Nanobody mutations at the surface of a DUF2147 protein

The target is a DUF2147 domain-containing protein, possibly just one domain of it. Its site spans several strands and neighboring loops, with both hydrophobic and polar side chains.

Target sequence: MRSIIIAAALALSAFTAQAAEPIEGNWKTASGATAQIAPCGGAYCVTLKSGKHNGKQIGKMSGSGESYKGEITDPETDKTYAGSGSVSGNSLKMRGCVMAVLCKTQTWSRL

The starting binder is a 125-residue nanobody: QVQLVESGGGLVQAGGSLRLACIASGRISGVYYMAWFRQAPGKEREFVAAIDWDEDSTYYGESVKGRFTISRDNAKNTVYLQMNRLKPEDTAVYFCAALEFLAYGDPPFNPGFFWGQGTQVTVSS

Folding the sequences together gives this model.
């Protein structure tokens, strides 16, 4: 009687966890609201998690490391404007512009 | 609210000059930019120029760059638009605007414009 030893090769699938980009996480806005930034369709979506507009997406950013560009949406009017973000450690400078040149910057802090 | 009153419009020959003034009153503390826009009949309102309320940075539309100069006199709460080398294409109603950012309790960016009544500028050939 010949014993057949079937060696089951365990294929270790390397699940490459994507490293979180510095913009990802929960942020305290300048007004004290919570905004979550998370991956969405190859970009990073900014969603409010508190306040009057809880659950609304207010931005969509593309980039890596410390520099991001995209759009910021006014949740009162649903109008979308050019936006950018600059991450420095636990600080995020969020910038919105009207007509590309009339801008306001706010600083958000990591929660 | 901020209130805006324009003056200085009128009829002028092509190549001439006009100086518009916009007097701001009421609640001014929320204003980030003062601006001029214009609207010709049947056209959308067009950006002309803006000035930072607290700094001296100025911004111009491409069609007016080099011909128009925006300035302000903070003692008079007044913004000026000096219009030189006027063309018939500059014929429009000119509106003063105040840009506020209404960032209140919510997201980082809530822009709002407050408008004057407008002043007519007519450039004849």
């Amino acid at each position: 009687m010949r014993s057949i030893i079937i060696a089951a090769a365990l294929a270790l699938s390397a699940f490459t966890a994507q490293a979180a980009e510095p913009i990802e996480g929960n942020w305290k806005t300048a007004s004290g609201a919570t905004a979550q930034i998370a991956p969405c369709g190859g970009a990073y979506c900014v969603t409010l998690k508190s306040g009057k507009h809880n659950g609304k997406q207010i931005g969509k950013m593309s980039g890596s490391g410390e520099s991001y560009k995209g759009e910021i949406t006014d949740p009162e009017t649903d109008k979308t404007y050019a936006g950018s973000g600059s991450v420095s450690g636990n600080s995020l400078k969020m910038r919105g512009c009207v007509m590309a040149v009339l801008c306001k910057t706010q600083t958000w802090s990591r929660l | 609210q901020v209130q805006l009153v324009e003056s200085g419009g009128g009829l002028v020959q092509a190549g001439g000059s006009l100086r518009l003034a916009c007097i701001a009153s009421g609640r001014i503390s929320g204003v980030y930019y003062m601006a001029w826009f214009r609207q010709a009949p049947g056209k959308e309102r067009e950006f002309v120029a803006a000035i930072d309320w607290d700094e001296d940075s100025t911004y111009y539309g491409e069609s007016v760059k080099g011909r128009f100069t925006i300035s302000r006199d903070n003692a008079k709460n007044t913004v000026y638009l000096q219009m030189n080398r006027l063309k018939p294409e500059d014929t429009a109603v000119y509106f003063c605007a105040a840009l506020e950012f209404l960032a209140y309790g919510d997201p980082p960016f809530n822009p709002g414009f407050f408008w004057g009544q407008g002043t007519q500028v007519t450039v004849s050939s």

Residues are numbered sequentially along each chain, not by an antibody scheme. All structures here, and all verdicts on whether binding improves, weakens or holds, come from computation rather than measurement. Every mutation is in the binder, and each mutant is built on and compared with the template, the best design so far.

1. What does p.Tyr33Gln + p.Tyr59Phe do? Tyr33 in CDR1 rests on target Leu102 and hydrogen-bonds to the backbone of target Cys103, while Tyr59 in CDR2 covers target Val101 and Leu102. The mutant ranks far lower and cannot be placed reliably on the target. Glutamine may cover leucine poorly compared with an aromatic ring, though the lost Tyr59 hydroxyl could also matter.

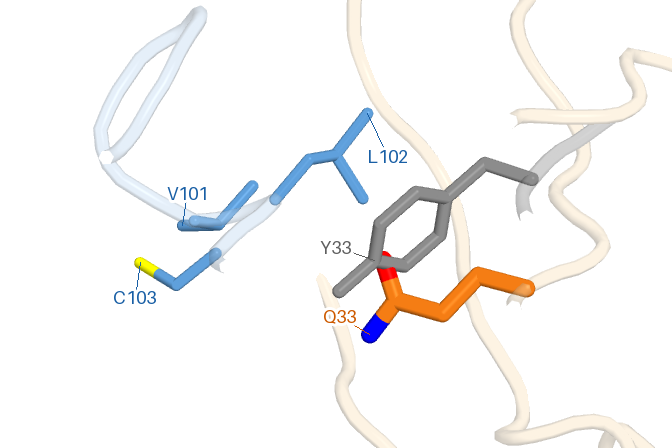
The p.Tyr33Gln mutation is shown beside target Val101, Leu102 and Cys103, with the old side chain gray, the new one orange and target residues blue. Each close-up shows one of several predicted models, with close polar atoms joined by dashes; the text goes by what most predictions agree on, which may be fewer bonds.

2. How does p.Ala103Asp + p.Phe113Ser fare? In CDR3, Ala103 grazes target Lys104 and Gln106, and Phe113 lies against target Val98. The pair is predicted to destabilize the complex greatly, and no dependable binding geometry emerges. Serine probably leaves the valine uncovered, and any attraction between aspartate and the lysine seems not to compensate.

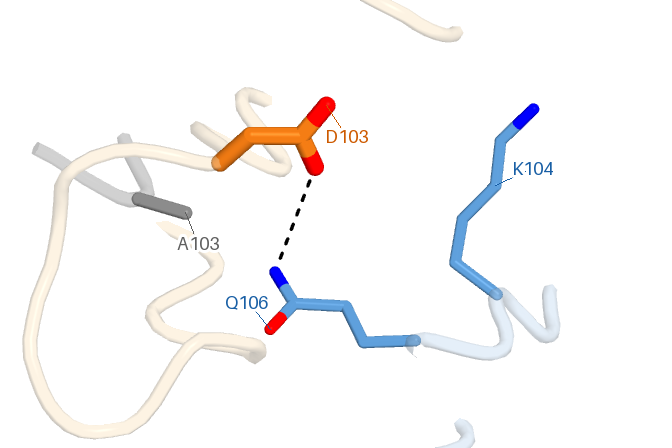
The p.Ala103Asp mutation appears with target Lys104 and Gln106.

3. What follows from p.Tyr33Gly + p.Phe109Leu? Tyr33 meets target Leu102 and Cys103, while Phe109 in CDR3 nestles among target Ile72, Tyr81, Gly96, Cys97, Val98 and Lys104. These mutations are expected to hurt badly, leaving the binder's position uncertain. Removing two rings likely costs much hydrophobic contact, but their shares cannot be separated.

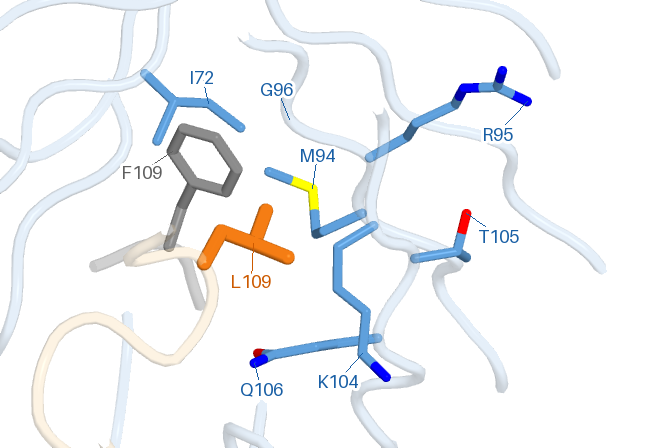
Target residues around p.Phe109Leu include Ile72, Gly96 and Lys104.

4. Where does p.Asp106Lys + p.Pro107Arg rank? In CDR3, the Asp106 backbone hydrogen-bonds to target Ser31, and Pro107 leans on target Pro75. The mutant ranks far lower, without a trustworthy docked arrangement. Two long, positive side chains may be hard to accommodate near target Lys52.

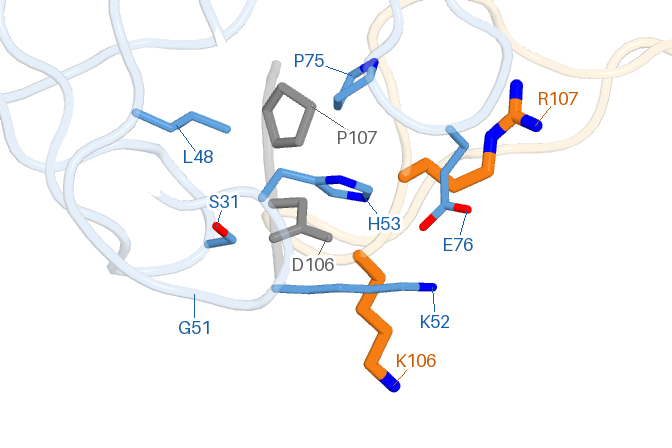
The p.Asp106Lys + p.Pro107Arg mutations are overlaid on the template's pose near target Ser31, Lys52, His53 and Pro75.

5. What is the effect of p.Ala103Ser + p.Asn110Lys? Ala103 only brushes target Lys104 and Gln106, and Asn110 in CDR3 touches target Asp74. This pair is predicted to stabilize the complex, and the mutant becomes the template. Lys110 forms salt bridges with target Asp74 and Glu76, whereas Ser103 makes no lasting contact. Charge pairing with this acidic patch is the likeliest explanation, although neither mutation is tested alone.

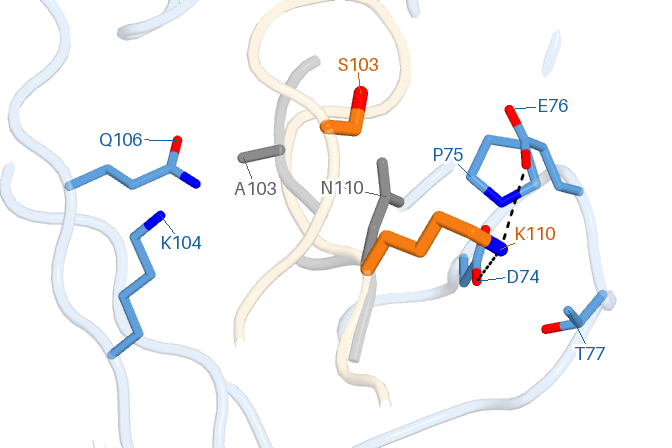
The p.Ala103Ser + p.Asn110Lys mutations are drawn with target Asp74, Glu76, Lys104 and Gln106.

6. How does the complex respond to p.Tyr32Pro + p.Leu99Met? Tyr32 in CDR1 lies along target Lys104, and Leu99 in CDR3 meets target Val98 and Leu102. A large destabilization is predicted, with no reliable placement from which to read contacts. Proline may distort CDR1, and flexible methionine may fit the hydrophobic surface less snugly than branched leucine.

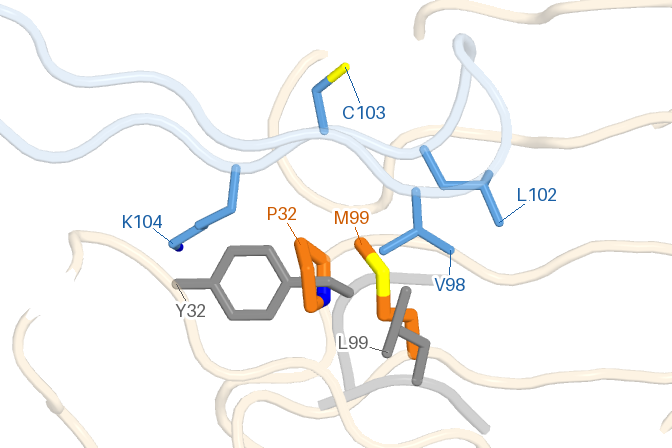
Target Val98, Leu102, Cys103 and Lys104 accompany p.Tyr32Pro + p.Leu99Met.

7. What happens with p.Tyr59Met + p.Gly105Leu? Tyr59 covers target Val101 and Leu102, and the backbone of Gly105 in CDR3 hydrogen-bonds to target Ser31. The mutant ranks far lower. Both new residues merely skim those partners. Binder Ala50 also loses target Leu102, and binder Asp106 loses a hydrogen bond to the backbone of target His53. The interface seems to loosen in two places, even though binder Phe47 and Phe113 gain contact with target Val101 and Leu102, respectively.

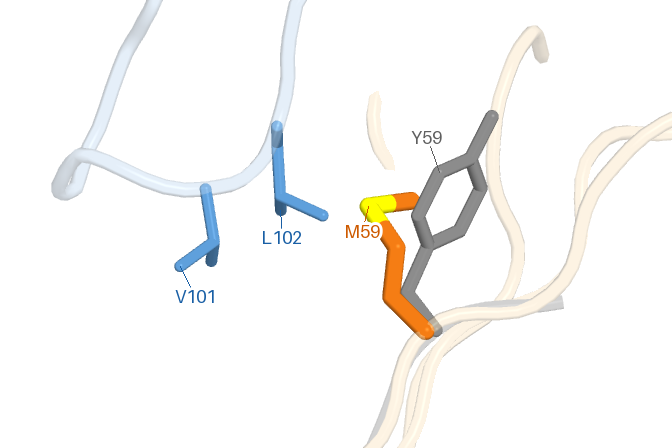
The p.Tyr59Met mutation is shown with target Val101 and Leu102.

8. How does p.Tyr59Gly + p.Phe101Val compare with the template? Tyr59 sits against target Val101 and Leu102, and Phe101 in CDR3 against target Cys103 and Lys104. The combination is expected to hurt severely, and the binder finds no convincing position. Glycine and valine are probably too small to span the surfaces these rings cover.

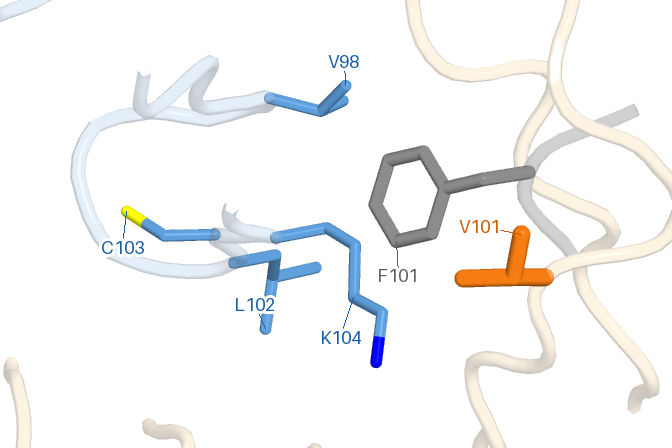
Target Val98, Leu102, Cys103 and Lys104 are drawn around p.Phe101Val.

9. What comes of p.Asp56Gly + p.Pro107Ser? Asp56 in CDR2 has no consistent partner, while Pro107 touches target Pro75 and Glu76. Predicted binding is essentially unchanged, so the template stays. Gly56 is likewise free of the target, and Ser107 keeps only the contact with target Glu76. The proline ring therefore appears dispensable here.

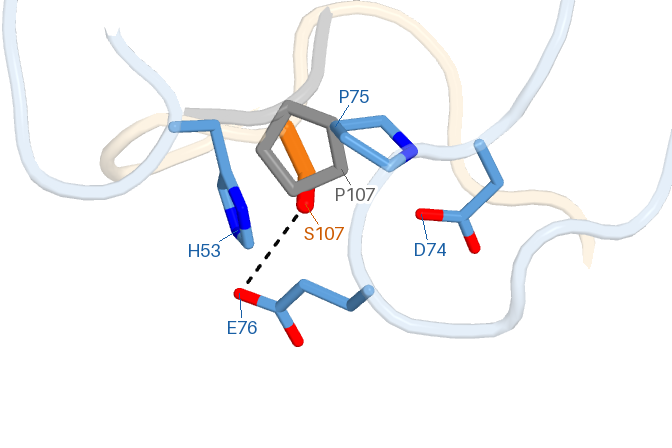
The p.Pro107Ser mutation appears near target His53, Asp74, Pro75 and Glu76.

10. What does p.Asp106Gln + p.Phe113Leu do? In this template, Asp106 hydrogen-bonds to the backbone of target Lys52 and His53 and rests against that histidine. Phe113 contacts target Val98. The mutant ranks far lower, and its binding geometry is unresolved. Glutamine may be too long for the target loop, leucine may offer too little surface, or both.

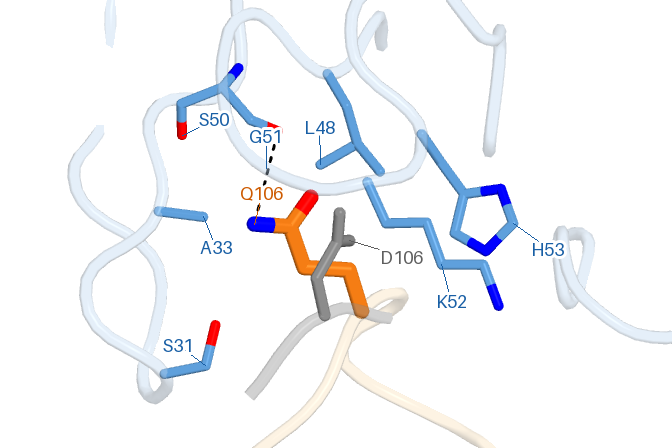
The p.Asp106Gln mutation is shown near target Ser31, Gly51, Lys52 and His53.

11. How does p.Asp106Asn + p.Phe113Trp fare? Again, Asp106 engages target Lys52 and His53, and Phe113 lies on target Val98. This mutant ranks higher and becomes the template. Trp113 reaches both target Val98 and Leu102, while Asn106 trades the hydrogen bonds for contact with target Ala33 and Gly51. A broader ring plausibly buries more hydrophobic surface, and asparagine preserves aspartate's length, but either could supply the gain.

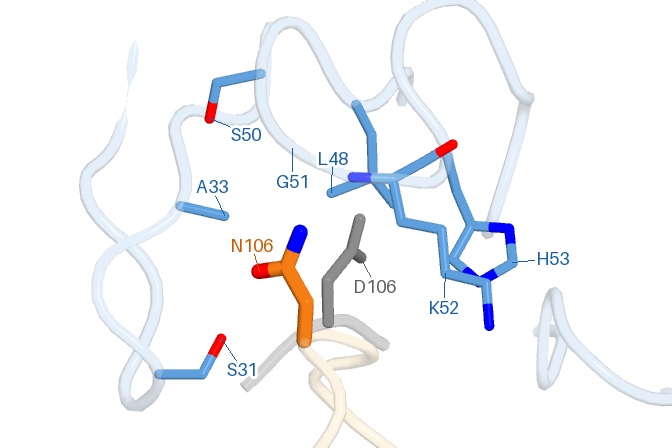
The p.Asp106Asn mutation is shown near target Ala33, Gly51, Lys52 and His53.

12. What results from p.Tyr59Met + p.Phe109Trp? Tyr59 covers target Val101 and Leu102, and Phe109 now sits among target Ile72, Tyr81 and Gly96. The mutations are predicted to destabilize the complex sharply, leaving no credible bound arrangement. Tryptophan may overfill the space, although Met59 also appears in mutant 7 and could be responsible.

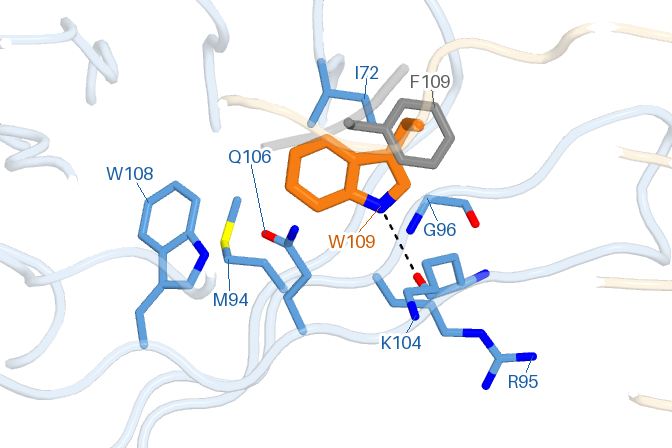
Target residues around p.Phe109Trp include Ile72, Met94, Gly96 and Trp108.

13. Where does p.Tyr32Asp + p.Pro111Ala rank? Tyr32 rests on target Lys104, and Pro111 in CDR3 on target Tyr81 and Val98. It ranks lower than the template. Asp32 gains a salt bridge to target Lys104, and Ala111 touches target Tyr81 and hydrogen-bonds to it through its own backbone. However, Ala111 misses target Val98, and binder Lys110 packs less against target Glu76. Losing the tyrosine ring and proline's rigidity may outweigh the new bonds and the extra contacts made by binder Pro107 and Phe109.

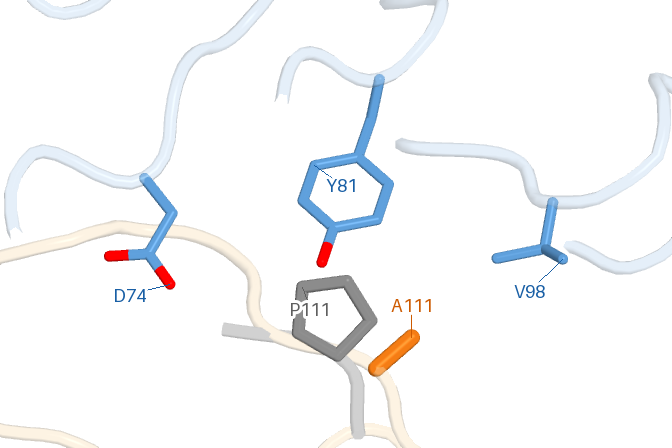
The p.Pro111Ala mutation appears with target Asp74, Tyr81 and Val98.

14. What is the effect of p.Tyr59Trp + p.Phe109Ala? Tyr59 contacts target Val101 and Leu102, while Phe109 contacts target Ile72, Tyr81 and Gly96. The pair is expected to hurt greatly, and the binder cannot be positioned with confidence. Alanine probably leaves a cavity, and the bulkier Trp59 may bring difficulties of its own.

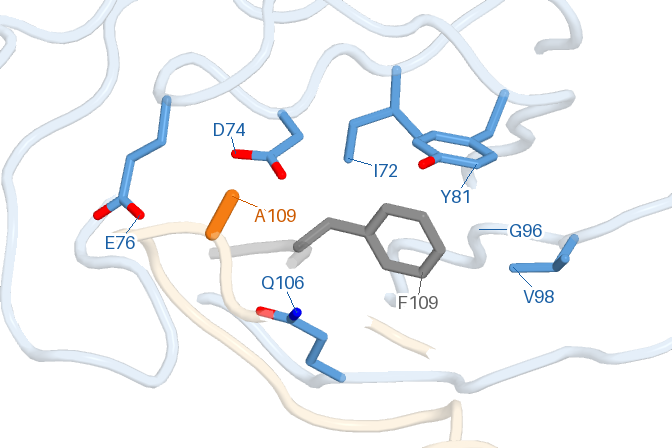
The p.Phe109Ala mutation is overlaid on the template's pose near target Ile72, Tyr81 and Gly96.

15. What happens with p.Tyr104Thr + p.Pro107Ser? Tyr104 in CDR3 has no persistent target contact, and Pro107 leans on target Pro75 and Glu76. The pair is predicted to stabilize the complex greatly, making this mutant the template. Ser107 keeps both contacts and adds a hydrogen bond to target Asp74. The Thr104 backbone and binder Ser103 both hydrogen-bond to target Ser31, and binder Asn106 to the backbone of target Lys52. In exchange, binder Pro108 and Lys110 lose packing against target Trp108 and Glu76, respectively. Smaller polar residues probably let CDR3 settle into this network. Since Ser107 brings no evident gain in mutant 9, the benefit may depend on Thr104 or on the changed template.

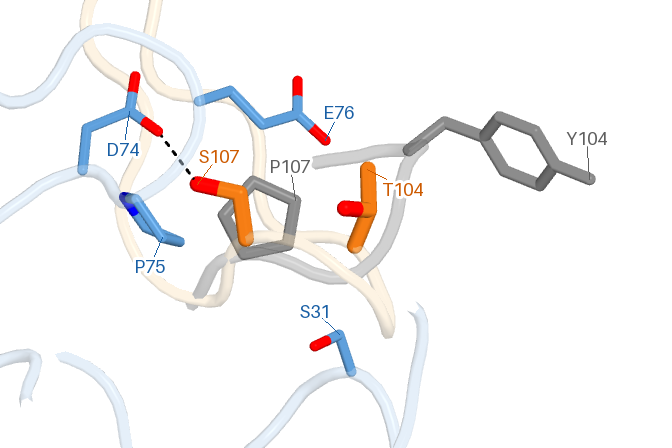
Target Ser31, Asp74, Pro75 and Glu76 accompany p.Tyr104Thr + p.Pro107Ser.

16. How does p.Tyr59Pro + p.Asn106His compare with the template? Tyr59 covers target Val101 and Leu102, while Asn106 touches target Lys52 and hydrogen-bonds to its backbone. The mutant ranks lower. His106 keeps those interactions and adds target Gly51, but Pro59 reaches only target Val101, and binder Lys110 loses its salt bridge to target Asp74. Either loss could explain the decline.

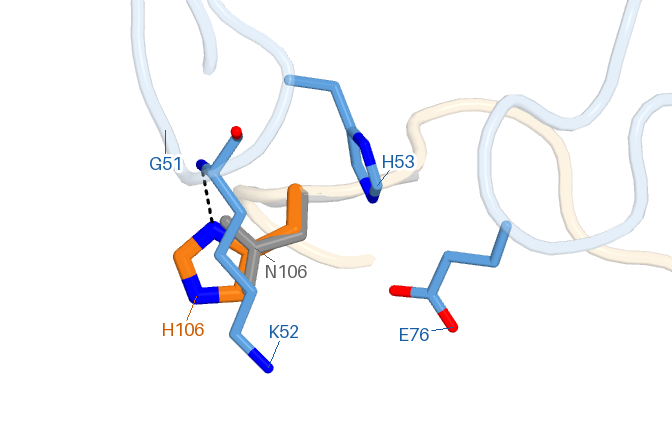
The p.Asn106His mutation is drawn with target Gly51, Lys52, His53 and Glu76.

17. What follows from p.Tyr32Val + p.Phe109Lys? Tyr32 lies along target Lys104, and Phe109 sits among target Ile72, Tyr81 and Gly96. These mutations are expected to hurt badly. The binder docks differently, with Val32 grazing target Lys79 and the Lys109 backbone hydrogen-bonding to target Asp78 and Thr80. The cost of burying a charge in phenylalanine's place probably disfavors the original arrangement.

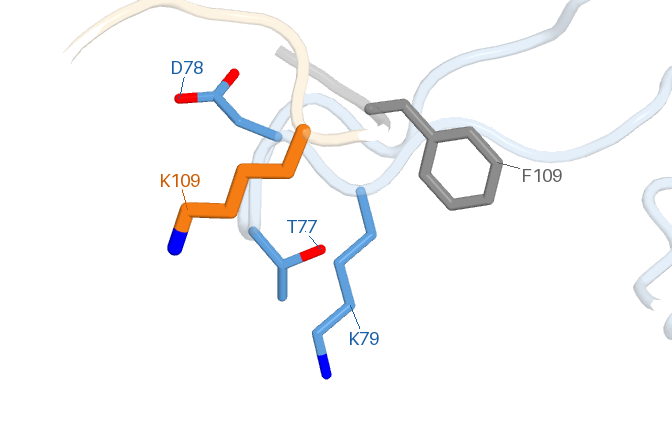
The p.Phe109Lys mutation appears with target Thr77, Asp78 and Lys79.

The best design overall is mutant 15, which ranks far higher than the start and has a confidently predicted interface. It carries p.Ala103Ser + p.Tyr104Thr + p.Asp106Asn + p.Pro107Ser + p.Asn110Lys + p.Phe113Trp, all in CDR3.

Final sequence: QVQLVESGGGLVQAGGSLRLACIASGRISGVYYMAWFRQAPGKEREFVAAIDWDEDSTYYGESVKGRFTISRDNAKNTVYLQMNRLKPEDTAVYFCAALEFLSTGNSPFKPGWFWGQGTQVTVSS

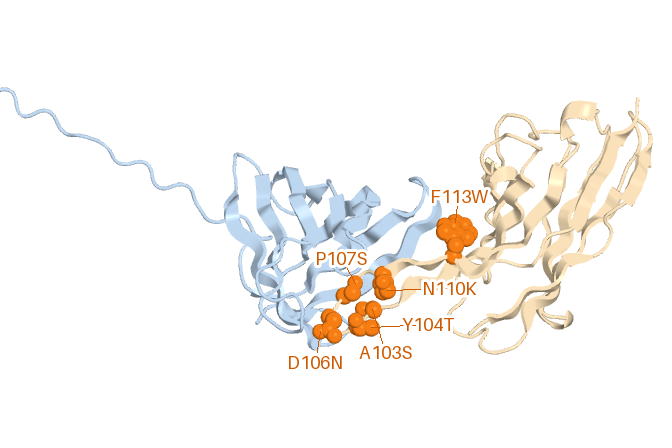
The whole final complex shows the target in pale blue and the binder in pale orange, with side chains that differ from the start as orange spheres.

Because the mutations come in pairs, the preferences of single positions are inferences. The predictions favor broad hydrophobic coverage of the target from Val98 to Lys104. Binder Tyr32, Tyr33, Tyr59, Phe101 and Trp113 supply aromatic rings, supported by Ala50, Leu99 and Pro111, while framework Phe37 and Phe47 cover target Met99. At binder position 109 they favor phenylalanine, facing target Ile72, Tyr81 and Gly96, with neighboring Pro108 against target Thr29, Leu48 and Ile58.

Along the polar edge, the predictions favor a positive side chain at binder position 110 for target Asp74 and Glu76. They also favor compact polar residues at binder positions 103, 104, 106 and 107, which hydrogen-bond to target Ser31, Asp74 and the Lys52 backbone. They argue against long side chains at binder positions 105 to 107, shrinking the contacting aromatics, and replacing binder Tyr59 or Phe109, even with a larger ring.